Engineer: The target is a UBP-type domain-containing protein: MKQCTHADALPHPEPEPRSETCPECLAEGTDPVQLRLCLVCGHVGCCDSSPRQHATAHHKETGHPVMRTFEPGENWRWCFVDHVLV

The starting antibody Fv, with VH and VL each numbered sequentially, is: VH: EVQLVQSGAEVKKPGESLKISCKGSGYTFTDYWIGWVRQMPGKGLEWMGDIFPDSSYTTYSEKFKVQVTISADKSISTAYLQWSSLKASDTAMYYCARWLNMREPQAGPAYGYWGQGTLVTVSS VL: DIVMTQTPLSLSVTPGQPASISCRSSQSLLGSYGNTLLHWYLQKPGQSPQLLIYKVSNRASGVPDRFSGSGSGTDFTLKISRVEAEDVGVYYCSQNYGGLLTFGQGTKVEIK

Predicted structure:
Amino acid sequence: MKQCTHADALPHPEPEPRSETCPECLAEGTDPVQLRLCLVCGHVGCCDSSPRQHATAHHKETGHPVMRTFEPGENWRWCFVDHVLV
Amino acid sequence: EVQLVQSGAEVKKPGESLKISCKGSGYTFTDYWIGWVRQMPGKGLEWMGDIFPDSSYTTYSEKFKVQVTISADKSISTAYLQWSSLKASDTAMYYCARWLNMREPQAGPAYGYWGQGTLVTVSS
Amino acid sequence: DIVMTQTPLSLSVTPGQPASISCRSSQSLLGSYGNTLLHWYLQKPGQSPQLLIYKVSNRASGVPDRFSGSGSGTDFTLKISRVEAEDVGVYYCSQNYGGLLTFGQGTKVEIK
Repeated sequence: MKQCTHADALPHPEPEPRSETCPECLAEGTDPVQLRLCLVCGHVGCCDSSPRQHATAHHKETGHPVMRTFEPGENWRWCFVDHVLV
Repeated sequence: EVQLVQSGAEVKKPGESLKISCKGSGYTFTDYWIGWVRQMPGKGLEWMGDIFPDSSYTTYSEKFKVQVTISADKSISTAYLQWSSLKASDTAMYYCARWLNMREPQAGPAYGYWGQGTLVTVSS
Repeated sequence: DIVMTQTPLSLSVTPGQPASISCRSSQSLLGSYGNTLLHWYLQKPGQSPQLLIYKVSNRASGVPDRFSGSGSGTDFTLKISRVEAEDVGVYYCSQNYGGLLTFGQGTKVEIK
């Protein structure tokens, strides 16, 4: 069983979203398929099914390990480091 | 109390470099976005960009991203705005600002705390 | 870029009278998550800007209740129910919809 401790180290409560949509998508003229919220800094990025995958790119640039869904009616979190739901 | 203290006024010639500073105190510096805002003489406010000091992740306005560098030194709780080659059109007041709160409901990314401003004058 | 357009750009008000400032965005600021990141700032003469209203209608700490914000989508309004001498300065709206912030041009409020 894979154990992940990155969620335990997150700031509480979670950060306010920095924006209402993905800033990189808006700047580039691309459309996000779904949105994700970085649980360290509040960056809002597009999902991996989107053309530019900005949430994953944000993780690669910052090392911020955990994001959650930013879609209404969903309630899951993902750890990029351990590749698990948390 | 939260304070943002900026470096003093600068008088420069075109072509010179400059780095101005914004020191944050009274809070955990690495946990909050810091933004830079330009105000040209007699003009309105212009957002230049933001930095998250923990990672130095930076977002720039398209207008400014090739003109300035935003950076931070988290060991001394200081954010910076830097030009490699100043122009006369860079003459302005420059403010740093921090989010009102990162985690209080409904506060969001509004700039609740502002530095006193740094006047930069560039003349030939 | 999302352009924020303020009207009027200048306003001269008799003390005790109401004032109203409009801010219009070039596209809707309504996000799919339901937030509207529209803020108002006041810059008094010789001072740094100060936050007045955040997220359309929430007054910042210490802001008198004669200030109110309203609006949705593309059209937003700041109202001052009774203008006082200390209210002089330049009022700016701003938006954070896409994380690339923009300000309106400013509305200068003077007492006549």

Analyst: Every structure here, and every gain, loss or lack of change in binding, is computed rather than measured.

Engineer: What do VH p.Tyr57Phe and VL p.Leu37Tyr do together?

Analyst: They are predicted to boost binding, and this design becomes the template for further substitutions. Without the hydroxyl, VH Phe57 loses a hydrogen bond to target Glu24 but still lies against His58, His43, Glu61 and Thr62. VL Tyr37 covers target Ser19 and Glu20, as leucine does. Elsewhere, VH Asp54 gains a hydrogen bond to target His64 and VH Thr59 meets target Arg18, while VL Lys55 loses its salt bridge to target Glu16. Neither substitution can be credited alone.

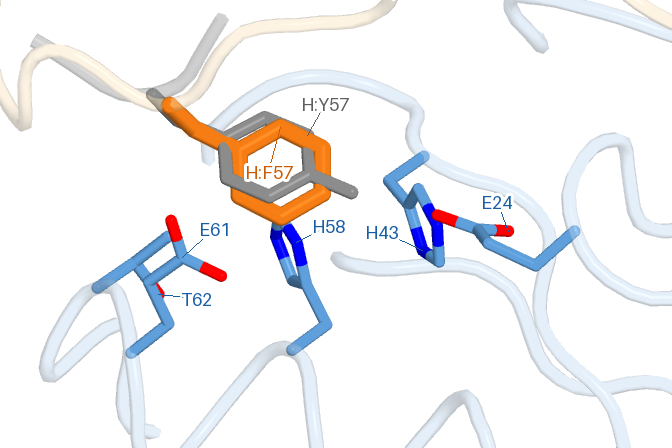
VH p.Tyr57Phe, with the old side chain gray, the new one orange, and target Glu24, His43, His58, Glu61 and Thr62 blue. The close-ups each come from a single predicted structure, whose polar contacts are dashed; the discussion ignores those that don't recur across predictions.

Engineer: How about VH p.Met102Gly with VL p.Leu100Val?

Analyst: That pair is predicted to diminish binding, so the template stays. VH Met102 rests against target Pro15 and Cys41 and forms a backbone hydrogen bond with Glu16, whereas glycine only grazes that loop. VL Leu100 reaches target Ala27, but valine makes no lasting contact. Lost hydrophobic surface at either position could be responsible.

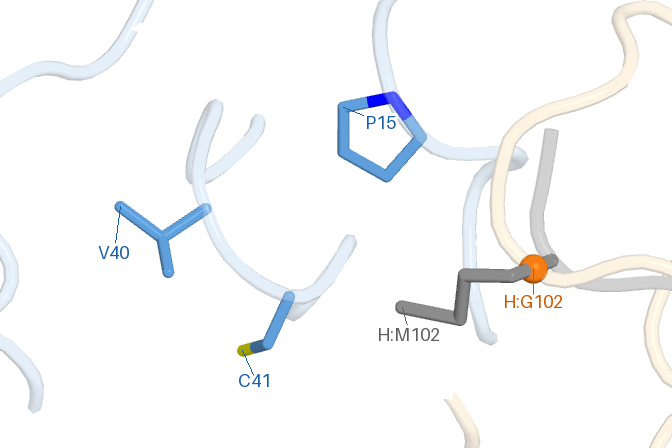
VH p.Met102Gly beside target Pro15, Val40 and Cys41.

Engineer: And VL p.Tyr33Trp?

Analyst: Predicted binding is essentially unchanged, and the template keeps tyrosine. Both rings contact target Phe70 and Pro72, and the hydrogen bond moves from the backbone of target Glu71 to that of Phe70. The larger ring seems to offer no net advantage in this CDR-L1 position.

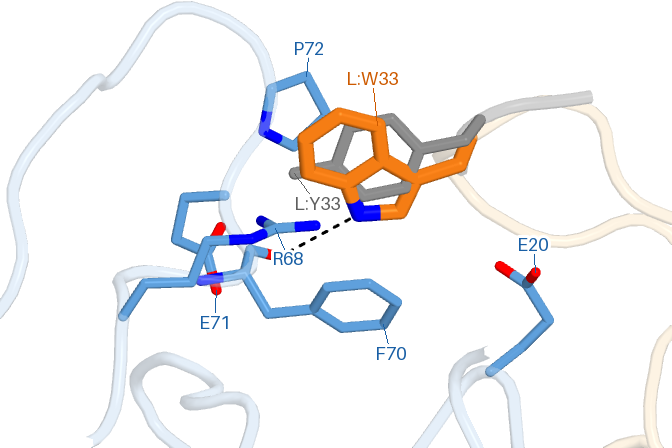
VL p.Tyr33Trp near target Phe70, Glu71 and Pro72.

Engineer: What happens with VL p.Ser32Tyr plus VL p.Gly99Lys?

Analyst: They are predicted to diminish binding sharply. In the template, VL Ser32 touches target Pro72, and the VL Gly99 backbone hydrogen-bonds to target Arg18. The new design cannot be placed reliably, so crowding by either larger side chain is only a possibility.

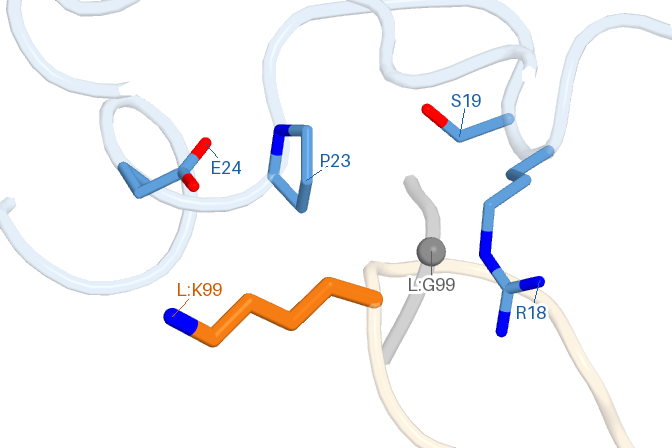
VL p.Gly99Lys with target Arg18, Ser19, Pro23 and Glu24.

Engineer: What about VH p.Phe57Tyr with VL p.Tyr97Leu?

Analyst: This combination is predicted to diminish binding. It restores the starting tyrosine opposite target His58, Glu61 and Thr62, and removes the VL ring lying along target Glu20 and Thr21. The resulting contacts are too uncertain to show which change matters.

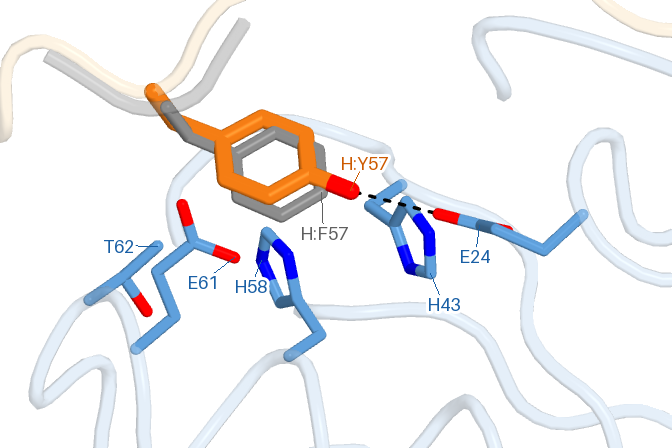
VH p.Phe57Tyr among target Glu24, His43, His58, Glu61 and Thr62.

Engineer: How does VH p.Trp33Glu fare?

Analyst: It is predicted to diminish binding greatly. VH Trp33, in CDR-H1, presses against target Arg18 and Cys41 and hydrogen-bonds to the Cys41 backbone. Glutamate might in principle pair with arginine, but no dependable arrangement emerges, suggesting that charge cannot replace the broad indole ring.

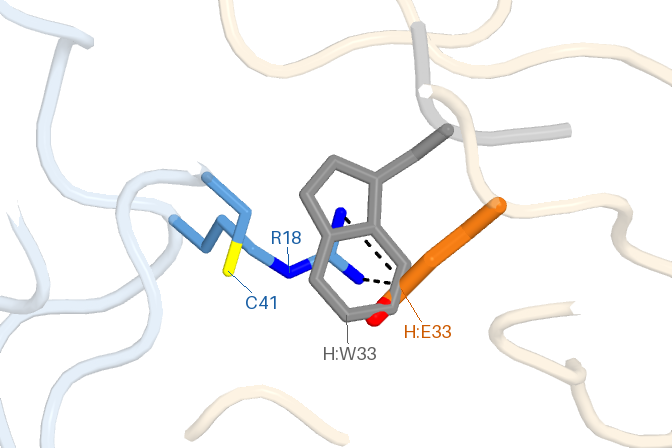
VH p.Trp33Glu beside target Arg18 and Cys41.

Engineer: And VH p.Glu104Asn?

Analyst: This substitution is predicted to boost binding and joins the template. Both residues only brush target Glu16, so the contacts do not explain the gain. Removing a negative charge near that glutamate may ease repulsion.

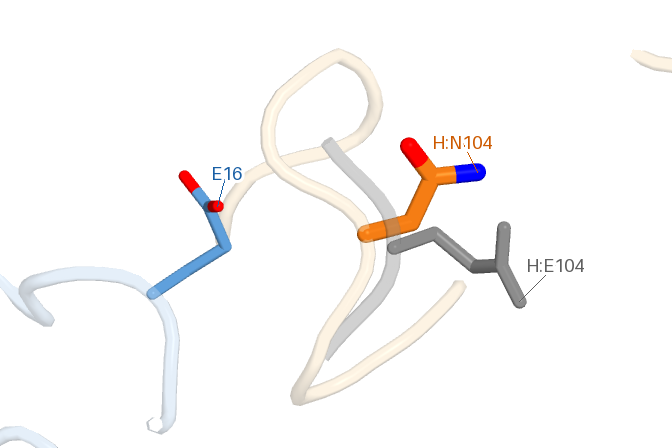
VH p.Glu104Asn near target Glu16.

Engineer: What comes of VH p.Pro109Thr with VL p.Tyr97Arg?

Analyst: Together they are predicted to diminish binding steeply, and neither is kept. VH Pro109 sits against target Arg18, which threonine hardly reaches. VL Arg97 retains backbone hydrogen bonding to target Glu20 but lacks tyrosine's packing there. VH Thr59 and VL Gly99 also lose hold of target Arg18, so disruption around that arginine may contribute.

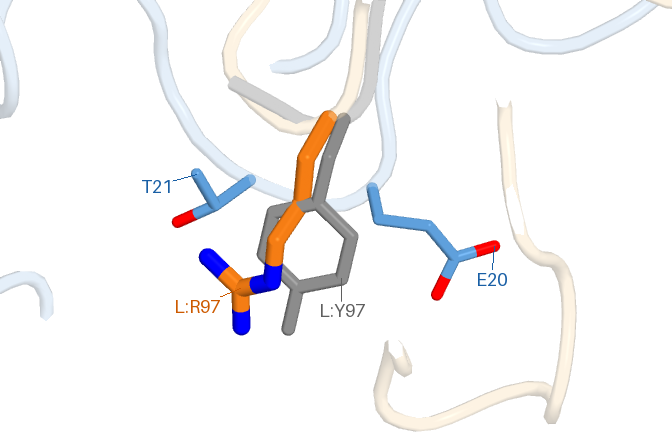
VL p.Tyr97Arg alongside target Glu20 and Thr21.

Engineer: How about VH p.Asp54Ser and VH p.Phe57Thr?

Analyst: These CDR-H2 changes are predicted to diminish binding severely. Serine gives up aspartate's hydrogen bond to target His64, although VH Ser55 picks one up. Threonine touches only target Thr62, where phenylalanine also spans His43, His58 and Glu61. The smaller pair probably covers too little of this patch.

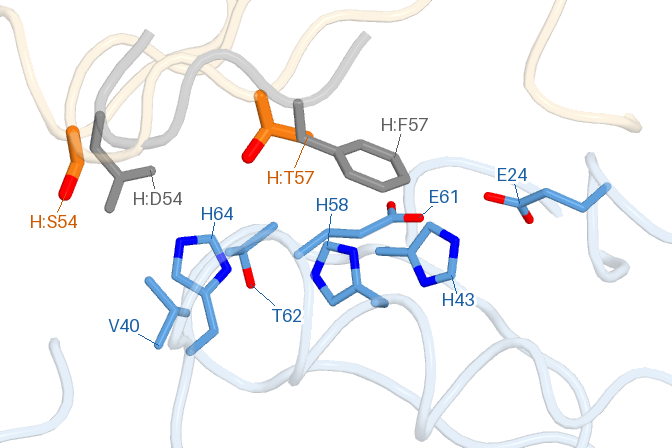
VH p.Asp54Ser and VH p.Phe57Thr with target His43, His58, Glu61, Thr62 and His64.

Engineer: What does VH p.Trp33Val do?

Analyst: Valine is predicted to diminish binding greatly, and its position on the target is unresolved. It has neither tryptophan's reach across target Arg18 and Cys41 nor its side-chain hydrogen-bond donor, so hydrophobicity alone appears insufficient.

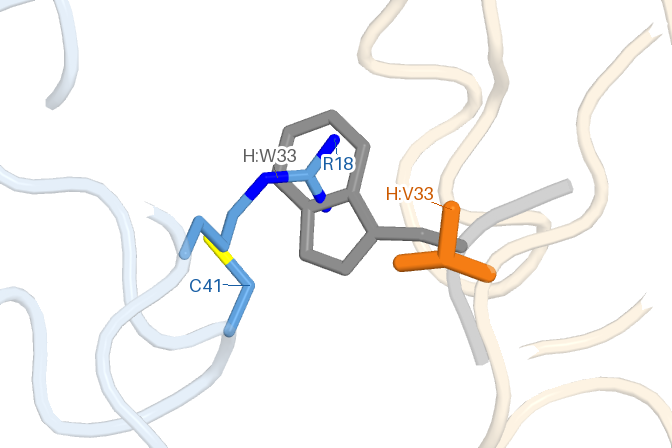
VH p.Trp33Val beside target Arg18 and Cys41.

Engineer: And VL p.Gly99Tyr?

Analyst: It is predicted to diminish binding sharply, with no trustworthy placement. Glycine brings the CDR-L3 backbone within hydrogen-bonding distance of target Arg18, and a bulky ring may obstruct that approach.

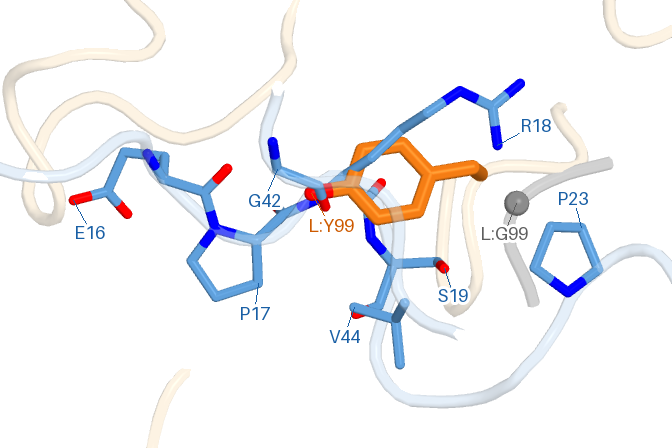
VL p.Gly99Tyr, overlaid on the template's pose, near target Glu16, Pro17, Arg18, Ser19 and Pro23.

Engineer: What about VL p.Tyr33Leu?

Analyst: Leucine is predicted to diminish binding. It still meets target Phe70 and Pro72 but loses the contact with Glu71, including the hydrogen bond to its backbone. VL Ser32 also slips off target Pro72. Since tryptophan is tolerated, this position seems to suit an aromatic ring that can donate a hydrogen bond.

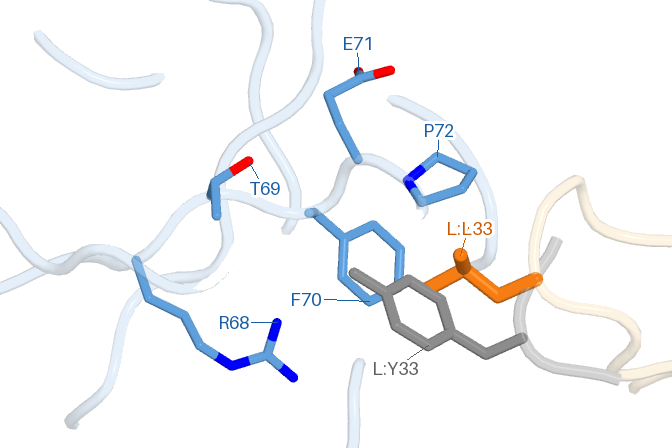
VL p.Tyr33Leu near target Arg68, Phe70, Glu71 and Pro72.

Engineer: How does VL p.Gly98Thr fare?

Analyst: It is predicted to boost binding strongly, and this design becomes the template. Glycine only skims the target around Thr21, Pro23 and Leu26, whereas threonine settles against Leu26 in a helix. Its methyl group plausibly supplies hydrophobic contact that outweighs VL Leu100 losing target Ala27.

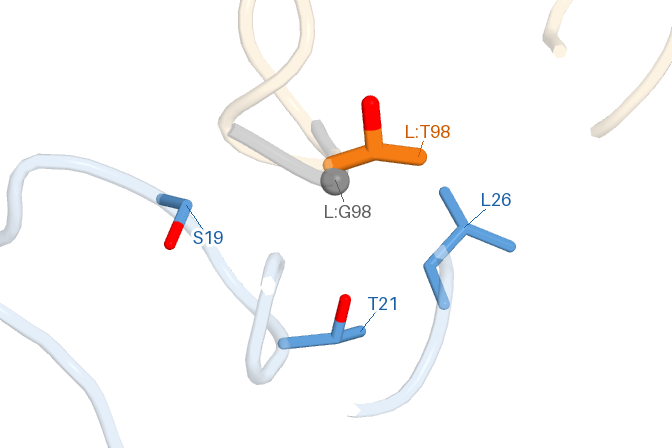
VL p.Gly98Thr with target Ser19, Thr21 and Leu26.

Engineer: And VH p.Arg103Val?

Analyst: That change is predicted to diminish binding, so arginine stays. It stretches from CDR-H3 along target Pro11, Pro13 and Pro15 and hydrogen-bonds to the backbones of Pro13 and Val40. Valine keeps only the packing against Pro13, suggesting that both length and a polar tip are useful.

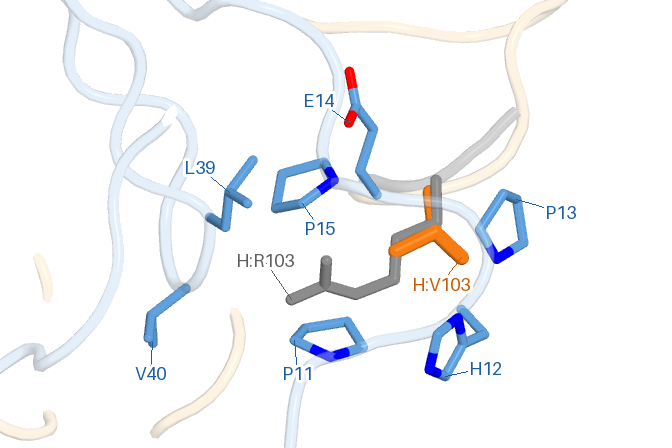
VH p.Arg103Val among target Pro11, Pro13, Pro15 and Val40.

Engineer: What happens with VL p.Gly99Asn?

Analyst: Asparagine is predicted to diminish binding severely. The complex is too uncertain to tell whether the backbone bond to target Arg18 survives. With a modest side chain faring like tyrosine, the position may need glycine's small size or its unusual backbone freedom.

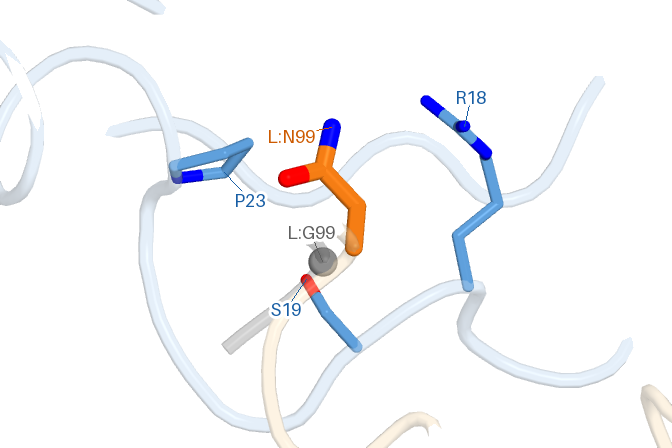
VL p.Gly99Asn near target Arg18, Ser19 and Pro23.

Engineer: How about VH p.Trp33Tyr?

Analyst: Tyrosine is predicted to diminish binding, though less drastically than glutamate or valine. It preserves the contacts with target Arg18 and Cys41, including the hydrogen bond. However, VH Asp54 loses target His64 and VL Tyr97 loses its packing against target Thr21, so the smaller ring may subtly shift the fit.

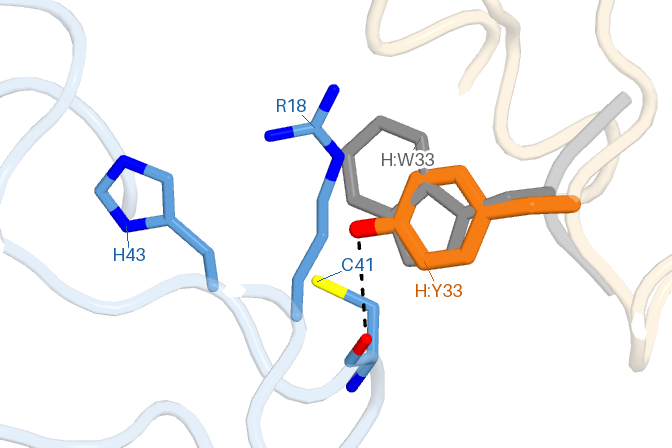
VH p.Trp33Tyr beside target Arg18, Cys41 and His43.

Engineer: Which design ranks highest overall?

Analyst: The one carrying VH p.Tyr57Phe, VH p.Glu104Asn, VL p.Leu37Tyr and VL p.Gly98Thr. Together these are predicted to boost binding greatly over the start, with a confidently modelled interface. Its sequence is: VH: EVQLVQSGAEVKKPGESLKISCKGSGYTFTDYWIGWVRQMPGKGLEWMGDIFPDSSFTTYSEKFKVQVTISADKSISTAYLQWSSLKASDTAMYYCARWLNMRNPQAGPAYGYWGQGTLVTVSS VL: DIVMTQTPLSLSVTPGQPASISCRSSQSLLGSYGNTYLHWYLQKPGQSPQLLIYKVSNRASGVPDRFSGSGSGTDFTLKISRVEAEDVGVYYCSQNYTGLLTFGQGTKVEIK

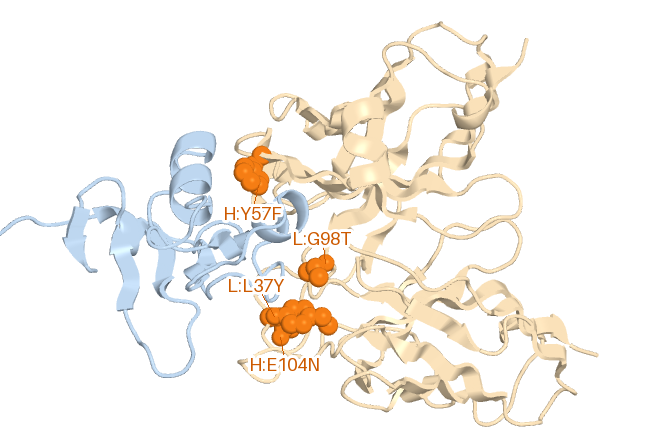
The whole final complex, with the target pale blue, the binder pale orange, and side chains that differ from the start as orange spheres.

Engineer: What does this target want from a binder?

Analyst: The predictions favor enclosing target Arg18 with VH Trp33, VH Trp99 and VH Pro109, a salt bridge from VH Asp50, and the backbone of VL Gly99. They favor threonine at VL 98 against target Leu26, a hydrogen-bonding aromatic at VL 33, arginine at VH 103 along the target's prolines, and neutral asparagine over glutamate at VH 104.

Support for VH Asp54, VH Phe57, VH Met102, VL Tyr37 and VL Tyr97 is less direct, because it comes from paired substitutions. The predictions argue against shrinking the large side chains that span the target's surface, and most clearly against removing the ring at VH 33 or adding a side chain at VL 99.